Designing a nanobody against a putative Se/S carrier protein-like domain

How can a nanobody grip a surface that mixes exposed backbone, oily side chains and polar groups? Hydrogen bonds must replace those given up to water, while nonpolar patches need partners of matching shape. The target here, a putative Se/S carrier protein-like domain-containing protein from Clostridiaceae, poses both problems. All structures and binding outcomes below come from computation, not measurement.

Target sequence: MSLYILFPNHSNGMLMENILIENNIKYTISPTPRELSICCGISIIINKEDRQLVEELIEEESNLKIEGIHELKKKRKKFINI

Starting nanobody: QVQLQESGGGLVQAGGSLRLSCAASERISDDGFWGWFRQAPGREREFLAQIYVGGDYTYYAESVKDRTTISRDNAKNTVYLEMNNLNADDTGIYFCAAVPGYSGDPVGQGWYWGQGTQVTVSS

Backbone model:
């Protein structure tokens, strides 16, 4: 299971990315999964083990806004040439 | 490592149109996406537009969405940016960006960046 952090805009995503870098927390920039949003955008994937630390960092940063943190199954490799 | 190369920058007249392209050295997988950003002198890099490789879903910065179009050609590993009705505030370095594909695992991957191309809007 992967944790997806969602953002209202790219500026908040970039702020979150900087916070993760400063705290040496592994992340990956990812397109927002369709089941979480109709609109295209970015999200940040983090490890489940880092959830509590990341939530604390989000609460400490008054300028950061997120849409939420969601747990999703890792996508199986689904190769359909149809 | 994906390498990105922008082209199409230069001098543009106010009221004119900007048409940029950016080619990737490797294929970007279907779960990856492209972005365009810009940076004016003394300002932070600003997001402009994003498009998925595996679909036609796009996202635009509110400030430019009414005059900006992002598109791609997967056969050429290329992304495009068109922006109309330029003004002096559009002057800056324009950057192609990509996340070359991955979902599910945090592996320390952020955006890959091109070198940038200068766009200068004259009156």
């Amino acid at each position: 299971m992967s944790l997806y952090i969602l953002f209202p805009n790219h500026s908040n995503g970039m702020l979150m990315e900087n916070i993760l870098i400063e705290n040496n927390i592994k992340y990956t920039i990812s397109p927002t999964p369709r089941e979480l949003s109709i609109c295209c955008g970015i999200s940040i994937i983090i490890n489940k083990e880092d959830r509590q630390l990341v939530e604390e960092l989000i609460e400490e940063e008054s300028n950061l806004k997120i849409e939420g943190i969601h747990e999703l199954k890792k996508k199986r490799k689904k190769f359909i040439n149809i | 490592q994906v390498q990105l190369q922008e082209s199409g920058g230069g001098l543009v007249q106010a009221g004119g149109s900007l048409r940029l392209s950016c080619a990737a050295s490797e294929r970007i997988s279907d779960d990856g996406f492209w972005g365009w950003f810009r940076q004016a002198p003394g300002r932070e890099r600003e997001f402009l537009a994003q498009i998925y490789v595996g679909g036609d879903y796009t996202y635009y910065a509110e400030s430019v969405k009414d005059r900006t179009t992002i598109s791609r050609d997967n056969a050429k590993n290329t992304v495009y940016l068109e922006m109309n009705n330029l003004n002096a505030d559009d002057t800056g370095i324009y950057f192609c960006a990509a996340v070359p594909g991955y979902s599910g695992d945090p592996v320390g991957q952020g955006w890959y960046w091109g070198q940038g191309t200068q766009v200068t809007v004259s009156s």

Numbering is sequential along each chain rather than following an antibody scheme. In the starting model, the binder's CDR3 hydrogen-bonds to the backbone of target Tyr27 and Ile29, CDR1 covers target Pro31, CDR2 reaches target Gly41, and the framework meets target His10 and Met14 on a helix. Each trial is compared with the parent sequence, the best design so far, and its substitutions are kept only if predicted binding improves. Residues belong to the binder unless marked as the target's.

Trial 1. Q: What happens with tryptophan in place of Tyr59 in CDR2 and asparagine in place of Tyr102 in CDR3? A: Predicted binding is greatly reduced. In the parent, Tyr59 rests against target His10 and Cys40, while Tyr102 grazes target Thr28 and Ser30. The variant has no reliable pose, so crowding by the larger ring at 59 is only one possible cause.

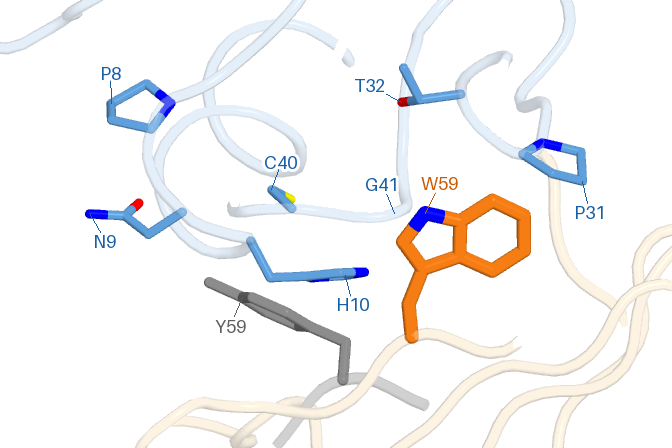
Tryptophan in place of Tyr59 near target His10, Cys40 and Gly41, with the old side chain gray, the new one orange and target residues blue. Throughout, dashed lines are the polar contacts of just the one model drawn; the text follows the consensus of the predictions, so the two can differ.

Trial 2. Q: What about glutamate in place of Asp105 and threonine in place of Gly108, both in CDR3? A: Predicted binding is essentially unchanged. Glu105 keeps the backbone hydrogen bond to target Thr28 but loses the salt bridge to target Lys74. Thr108 retains the backbone pairing with target Tyr27 and adds packing there. Loss and gain may cancel, or both may be minor.

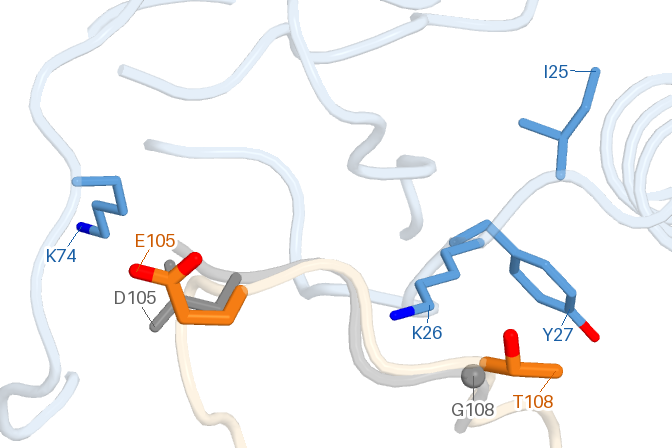
Glutamate in place of Asp105 and threonine in place of Gly108, with target Lys26, Tyr27 and Lys74.

Trial 3. Q: How does CDR3 respond to phenylalanine in place of Tyr102 and alanine in place of Ser103? A: The pair is predicted to impair binding. Each substitution removes a hydroxyl from a residue that only brushes the target, Tyr102 at target Thr28 and Ser30, and Ser103 at target Lys75. These faint contacts do not explain the result, and the variant's pose is uncertain.

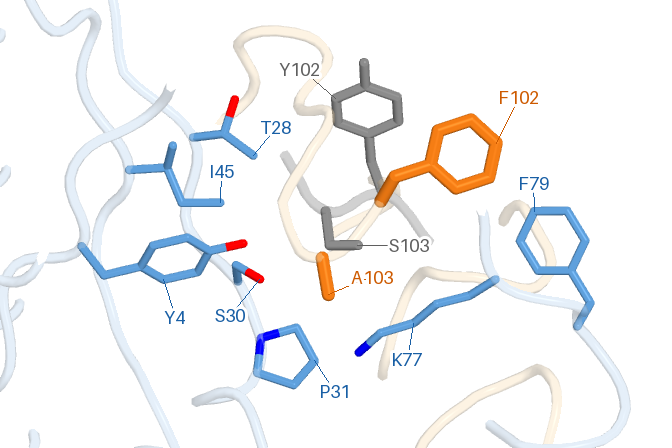
Phenylalanine in place of Tyr102 and alanine in place of Ser103, with target Tyr4, Thr28, Ser30 and Pro31.

Trial 4. Q: What follows from phenylalanine in place of Thr58 in CDR2 and tryptophan in place of Gly104 in CDR3? A: This is predicted to diminish binding, and no dependable pose emerges. Thr58 has no steady target contact, whereas the backbone of Gly104 hydrogen-bonds to target Ser2. Glycine permits turns that other residues resist, so the loop may need it here.

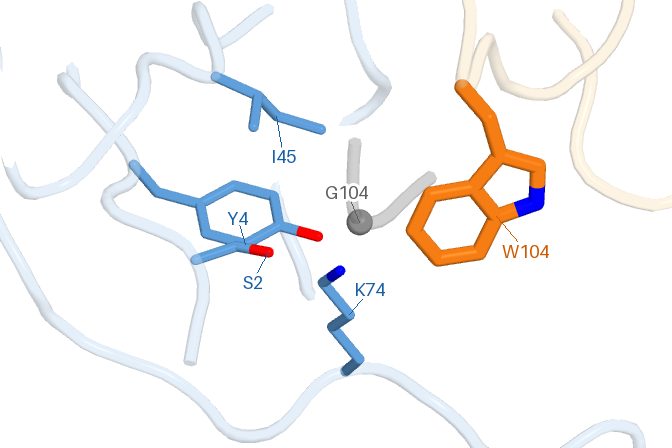
Tryptophan in place of Gly104, laid onto the parent's pose beside target Ser2, Tyr4 and Lys74.

Trial 5. Q: Suppose CDR3 takes phenylalanine in place of Asp105 and tyrosine in place of Gly110? A: The change is predicted to be strongly deleterious, with no trustworthy pose. Phenylalanine cannot form the salt bridge of Asp105 to target Lys74. Gly110 lies close to target Glu17, Tyr27 and Ile29, where a ring may not fit.

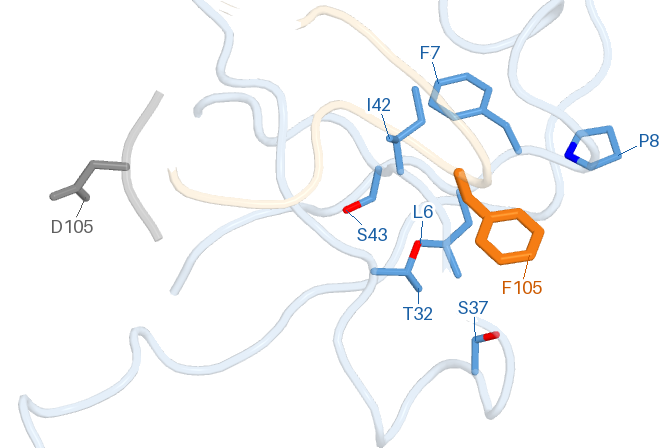
Phenylalanine in place of Asp105, laid onto the parent's pose, with target Leu6, Phe7, Pro8 and Ile42.

Trial 6. Q: What is the effect of arginine in place of Tyr57 in CDR2 and serine in place of Gly108 in CDR3? A: Predicted binding is improved, and this becomes the parent sequence. Tyr57 packs against and hydrogen-bonds to target Arg34, but Arg57 only skims target Ser37 and Ile82, so the Arg34 contact appears dispensable. Ser108 preserves the backbone bond to target Tyr27. Elsewhere, Tyr102 gains packing against target Ile80, which may contribute. Neither substitution can be credited alone.

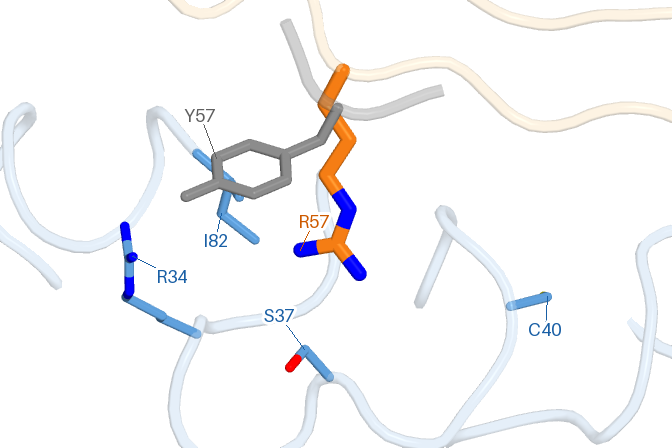
Arginine in place of Tyr57, with target Arg34, Ser37, Cys40 and Ile82.

Trial 7. Q: What comes of threonine in place of Asp31 in CDR1 and methionine in place of Val107 in CDR3? A: Predicted binding is reduced. Position 31 trades packing on target Lys77 for a light touch on target Pro31. Position 107 moves its backbone bond from target Thr28 to Tyr27, and the methionine lies against target Tyr27, Ile45 and Ile46. The pose shifts, however: Tyr102 loses target Tyr4 and Ile80, and Asp105 its bond to target Thr28. Those losses may outweigh the new packing.

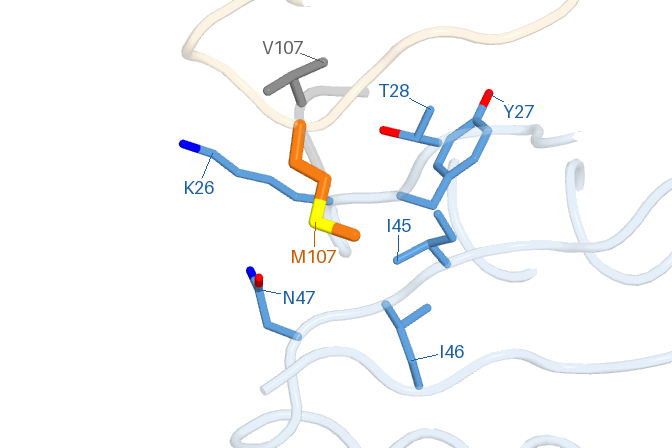
Methionine in place of Val107, with target Tyr27, Thr28, Ile45 and Ile46.

Trial 8. Q: How do arginine in place of Gly104 and isoleucine in place of Val107 affect CDR3? A: They are predicted to impair binding. Their backbone bonds to target Ser2 and Thr28, respectively, disappear, as does the bond from Tyr102 to target Tyr4. Arg104 finds no lasting partner, and Ile107 just brushes target Tyr27. Larger side chains may alter the loop's path, consistent with trials 4 and 7.

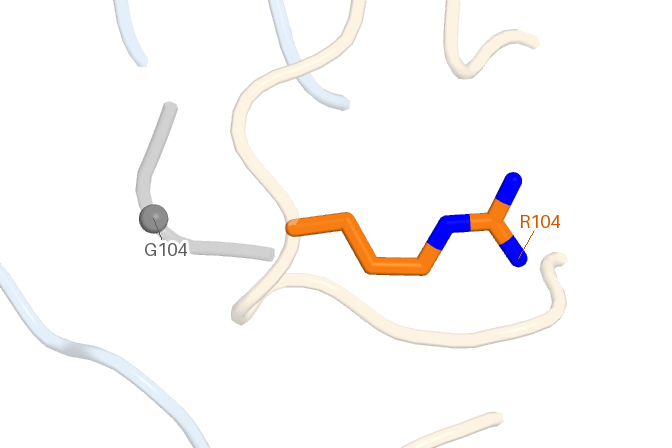
Arginine in place of Gly104, with the old binder laid onto the new pose and no target residue close enough to draw.

Trial 9. Q: And valine in place of Tyr52 in CDR2, with alanine in place of Ser108 in CDR3? A: The combination is predicted to be deleterious. Val52 still meets target Pro31 but has no hydroxyl for the backbone of target Gly41. Ala108 keeps its backbone bond to target Tyr27. Arg57 gains a bond to the backbone of target Thr32, while Tyr102 loses target Tyr4 and Ile80, so the cost may lie away from the substituted sites.

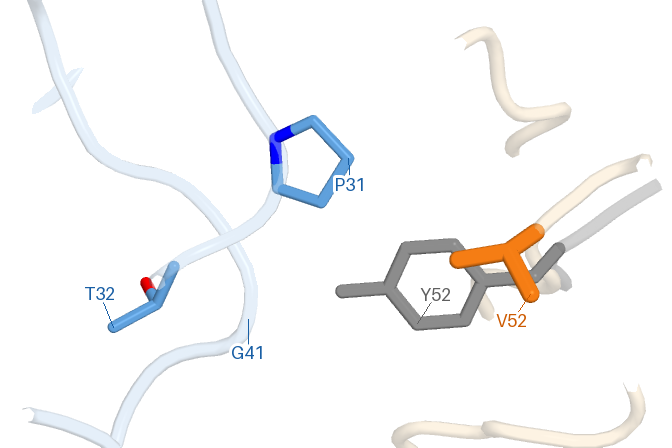
Valine in place of Tyr52, with target Pro31, Thr32 and Gly41.

Trial 10. Q: What if all three CDRs change, with tyrosine in place of Phe33, isoleucine in place of Tyr52 and arginine in place of Tyr102? A: Predicted binding is sharply reduced, and the complex cannot be modelled confidently. All three parent rings touch target Pro31. Phe33 also covers target Ser30 and Ile42, Tyr52 bonds to target Gly41, and Tyr102 bonds to target Tyr4. Added polarity and charge may disturb this shared nonpolar contact.

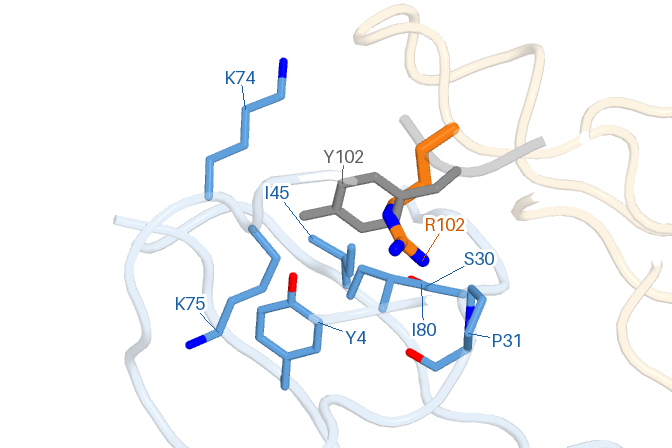
Arginine in place of Tyr102, laid onto the parent's pose among target Tyr4, Pro31, Lys75 and Ile80.

Trial 11. Q: How does the design fare with serine in place of Pro106 and asparagine in place of Gly110, both in CDR3? A: These are predicted to diminish binding greatly, leaving no credible pose. Pro106 nestles against target Lys26, Tyr27, Ile45, Ile46 and Asn47, packing that serine is unlikely to reproduce. Asn110 adds bulk beside target Glu17, Tyr27 and Ile29. The two effects cannot be separated here.

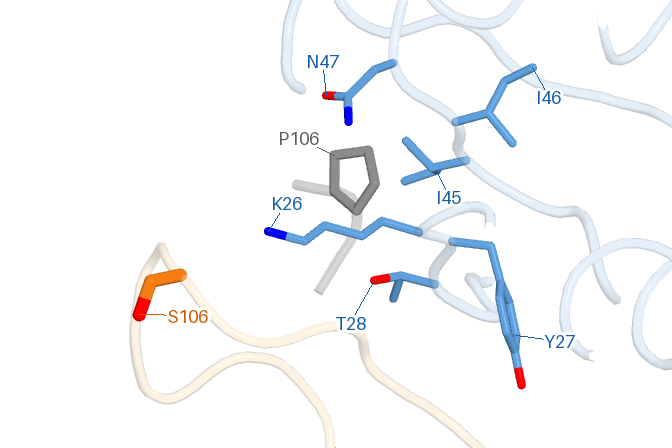
Serine in place of Pro106, laid onto the parent's pose near target Lys26, Tyr27, Ile45 and Ile46.

Trial 12. Q: What results from lysine in place of Asp30 in CDR1, lysine in place of Arg57 in CDR2 and methionine in place of Tyr102 in CDR3? A: Predicted binding is reduced. None of the new residues holds a steady target contact. Asp30 has none to lose and Arg57 very little, but Tyr102 gives up its bond to target Tyr4 and its packing on target Ser30, Pro31, Lys75 and Ile80. That is the likeliest cost.

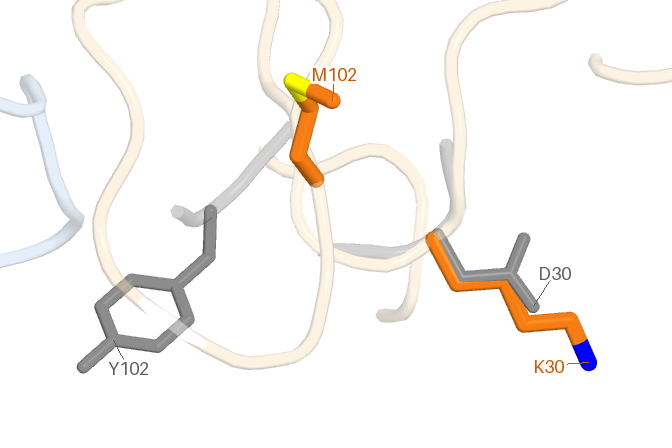
Methionine in place of Tyr102 and lysine in place of Asp30, with the old binder laid onto the new pose and no target residue near enough to show.

Trial 13. Q: What happens to CDR3 with tyrosine in place of Asp105, threonine in place of Ser108 and threonine in place of Gly110? A: The set is predicted to impair binding. Thr110 makes new hydrogen bonds to target Glu17 and Tyr27. Yet Tyr105 loses target Thr28 and Lys74, Thr108 loses the backbone bond to target Tyr27, and Tyr102 and Pro106 shed contacts too. Threonine at 108 keeps that bond in trial 2, which points toward 105 or 110 as the disturbance.

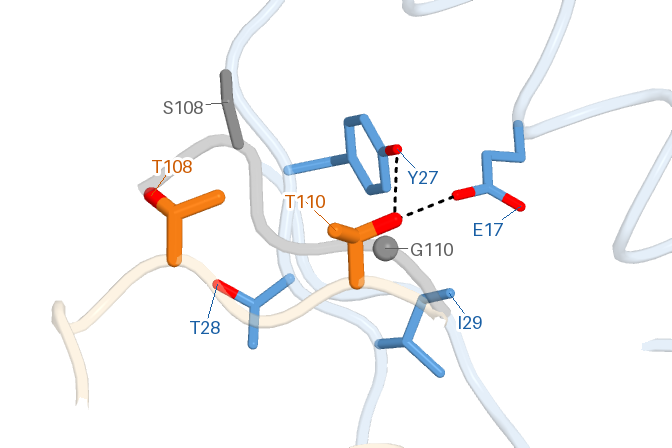
Threonine in place of both Ser108 and Gly110, with the old binder laid onto the new pose beside target Glu17, Tyr27, Thr28 and Ile29.

Trial 14. Q: What about serine in place of Tyr59 in CDR2 together with methionine in place of Tyr102 in CDR3? A: This is predicted to be deleterious. Ser59 no longer reaches target Cys40 and Gly41, and Met102 again makes none of the tyrosine's contacts. Both flat rings appear useful, although neither is tested alone.

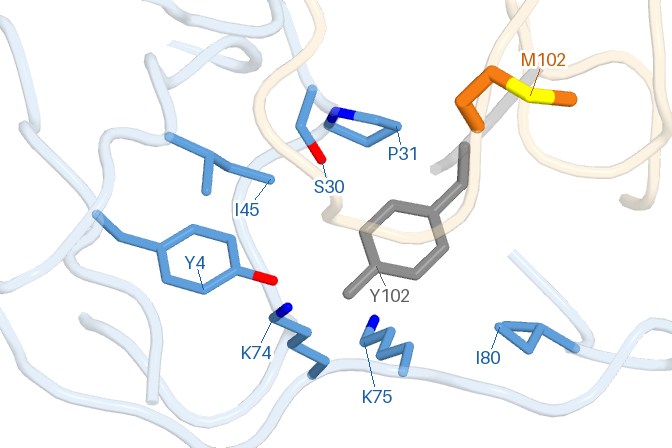
Methionine in place of Tyr102, with target Tyr4, Ser30, Pro31 and Ile80.

Trial 15. Q: What do methionine in place of Arg57 in CDR2 and phenylalanine in place of Gly110 in CDR3 do? A: Predicted binding is greatly reduced, and the pose is unresolved. Arg57 only grazes target Ser37 and Ile82, so suspicion falls on 110. Variants with tyrosine, asparagine, threonine or phenylalanine there all fare worse, suggesting little room beside target Tyr27 and Ile29.

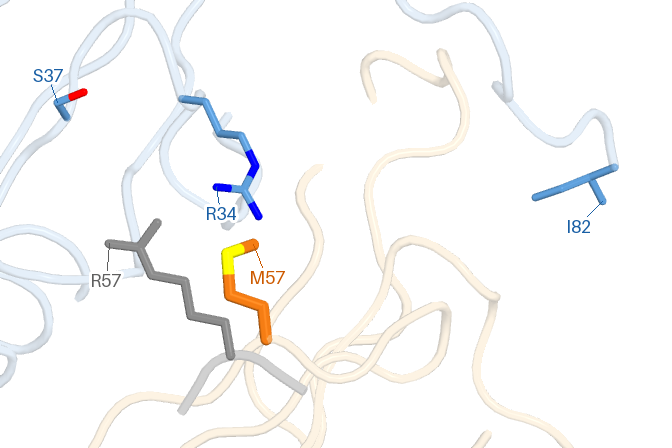
Methionine in place of Arg57, with target Arg34, Ser37 and Ile82.

Trial 16. Q: How does CDR1 respond to glutamate in place of Asp31 and isoleucine in place of Phe33? A: The pair is predicted to boost binding and is carried forward. Glu31 leaves target Lys77 and skims target Pro31. Ile33 keeps the packing on target Pro31 but not on Ser30 or Ile42. Tyr102 gains packing on target Thr28 and a backbone bond to target Ser30 while losing its bond to target Tyr4, and Asp105 loses its bond to target Thr28. The smaller residue at 33 may let CDR3 settle differently, but the contacts give no clear explanation.

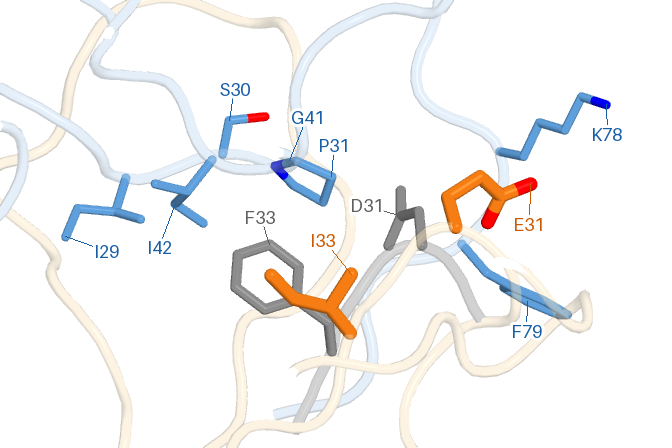
Isoleucine in place of Phe33 and glutamate in place of Asp31, with target Ser30, Pro31 and Ile42.

Trial 17. Q: What follows from asparagine in place of Tyr52 and glycine in place of Asp56 in CDR2, plus glycine in place of Pro106 in CDR3? A: These are predicted to improve binding, giving a new parent sequence. Tyr52 by now only brushes the target, whereas Asn52 sits against target Pro31. Position 56 has no steady contact either way. Gly106 abandons the proline's broad packing and just touches target Lys26. As the pose shifts, Ile33 gains target Ser30, and Ser108 packs against target Tyr27 and hydrogen-bonds to its backbone. Tyr102 loses its recent gains, and Val107 its bond to target Thr28. A more flexible loop may allow this reseating, so the proline's contacts are not essential.

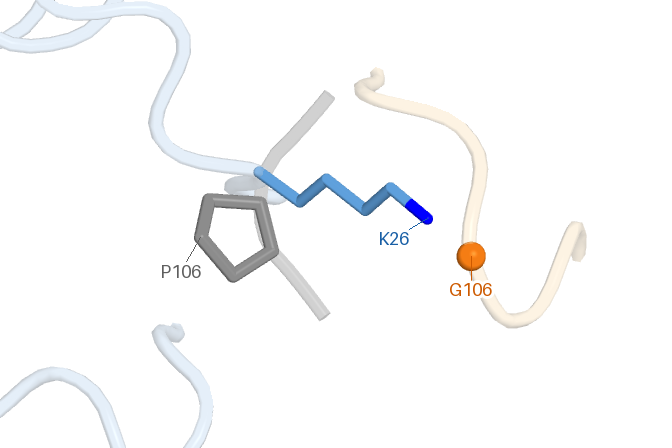
Glycine in place of Pro106, with the old binder laid onto the new pose near target Lys26.

Trial 18. Q: What is the effect of tyrosine in place of Asn52 in CDR2 and glycine in place of Val107 in CDR3? A: They are predicted to diminish binding sharply. Tyr52 keeps target Pro31, adds target Ile82 and regains the bond to target Gly41, while Gly107, like the valine, makes only glancing contacts. However, Ile33 loses target Ser30 and Trp111 loses target Ile42. The ring may no longer suit this pose, or adjacent glycines may leave CDR3 too loose.

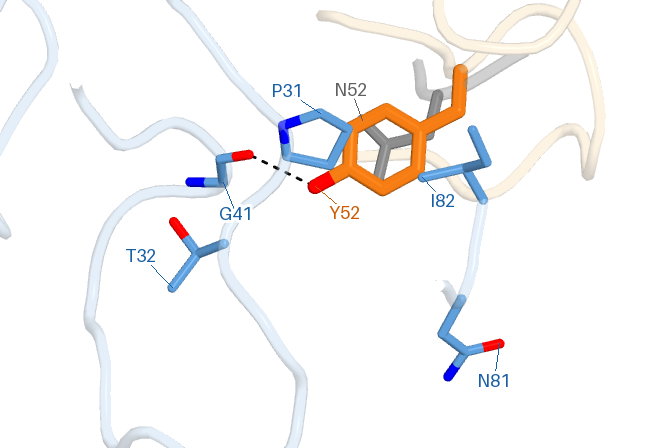
Tyrosine in place of Asn52, with target Pro31, Gly41 and Ile82.

Trial 19. Q: What if each CDR changes, with leucine in place of Ile33, methionine in place of Asn52 and tyrosine in place of Trp111? A: The trio is predicted to be strongly deleterious. Leu33 and Met52 both retain target Pro31, but Leu33 loses target Ser30. Tyr111 keeps target Ile29, touches target Met14 and bonds to target His10, while giving up target Ile42 and the backbone bond to target Glu17. Tryptophan's wider ring probably spans the two isoleucines better, though the other substitutions may share the cost.

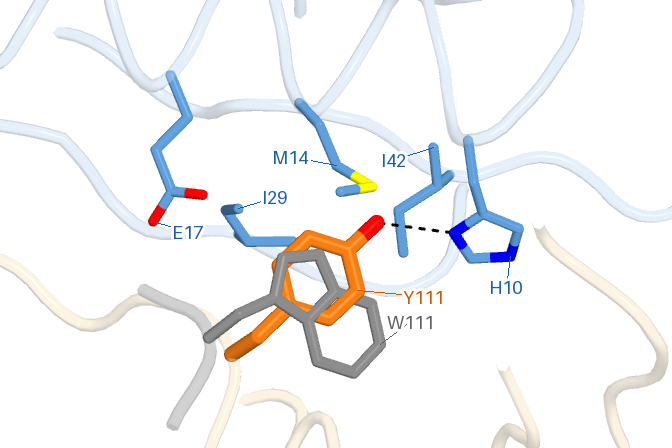
Tyrosine in place of Trp111, with target His10, Met14, Glu17, Ile29 and Ile42.

The best design overall comes from trial 17 and carries Glu31, Ile33, Asn52, Gly56, Arg57, Gly106 and Ser108. Its predicted binding is greatly improved over the start, and its interface is modelled with confidence.

Final nanobody: QVQLQESGGGLVQAGGSLRLSCAASERISDEGIWGWFRQAPGREREFLAQINVGGGRTYYAESVKDRTTISRDNAKNTVYLEMNNLNADDTGIYFCAAVPGYSGDGVSQGWYWGQGTQVTVSS

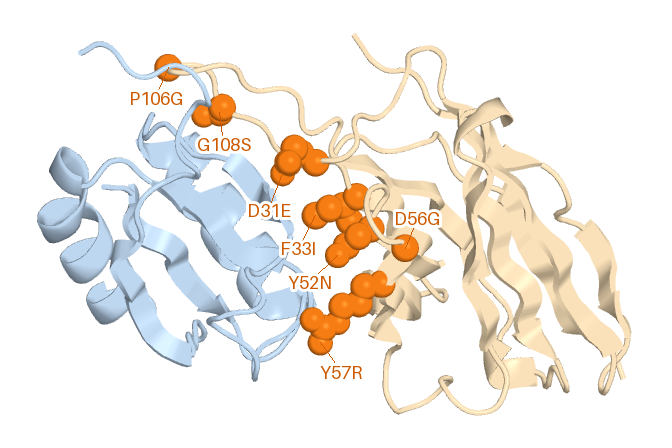
The final complex, with the target pale blue, the binder pale orange and side chains that differ from the start as orange spheres.

What does this target want from a binder? The predictions favor a CDR3 that follows its exposed backbone, with Gln109 pairing with target Tyr27 and Ile29 and a small polar Ser108 bonding to target Tyr27. Nonpolar Val99 and Trp111 cover target Ile29, with the tryptophan also reaching target Ile42. Around target Pro31, the favored pair is compact: branched Ile33 and short Asn52. Gln50 hydrogen-bonds to target His10 and Gly41, Tyr59 lies against target Gly41, and the framework rings Phe37, Phe47 and Trp113 cover target His10 and Met14. Of these, positions 37, 47, 50, 99, 109 and 113 are never varied, so their roles rest on the models alone.

The predictions also favor keeping glycine at 104 and 110, tyrosine at 102, an acid at 105 and valine at 107, although none of these is a main contact in the final model and every substitution is tested alongside others. They argue against adding bulk to the tight parts of CDR3, and against any new local contact that unseats the rest of the interface.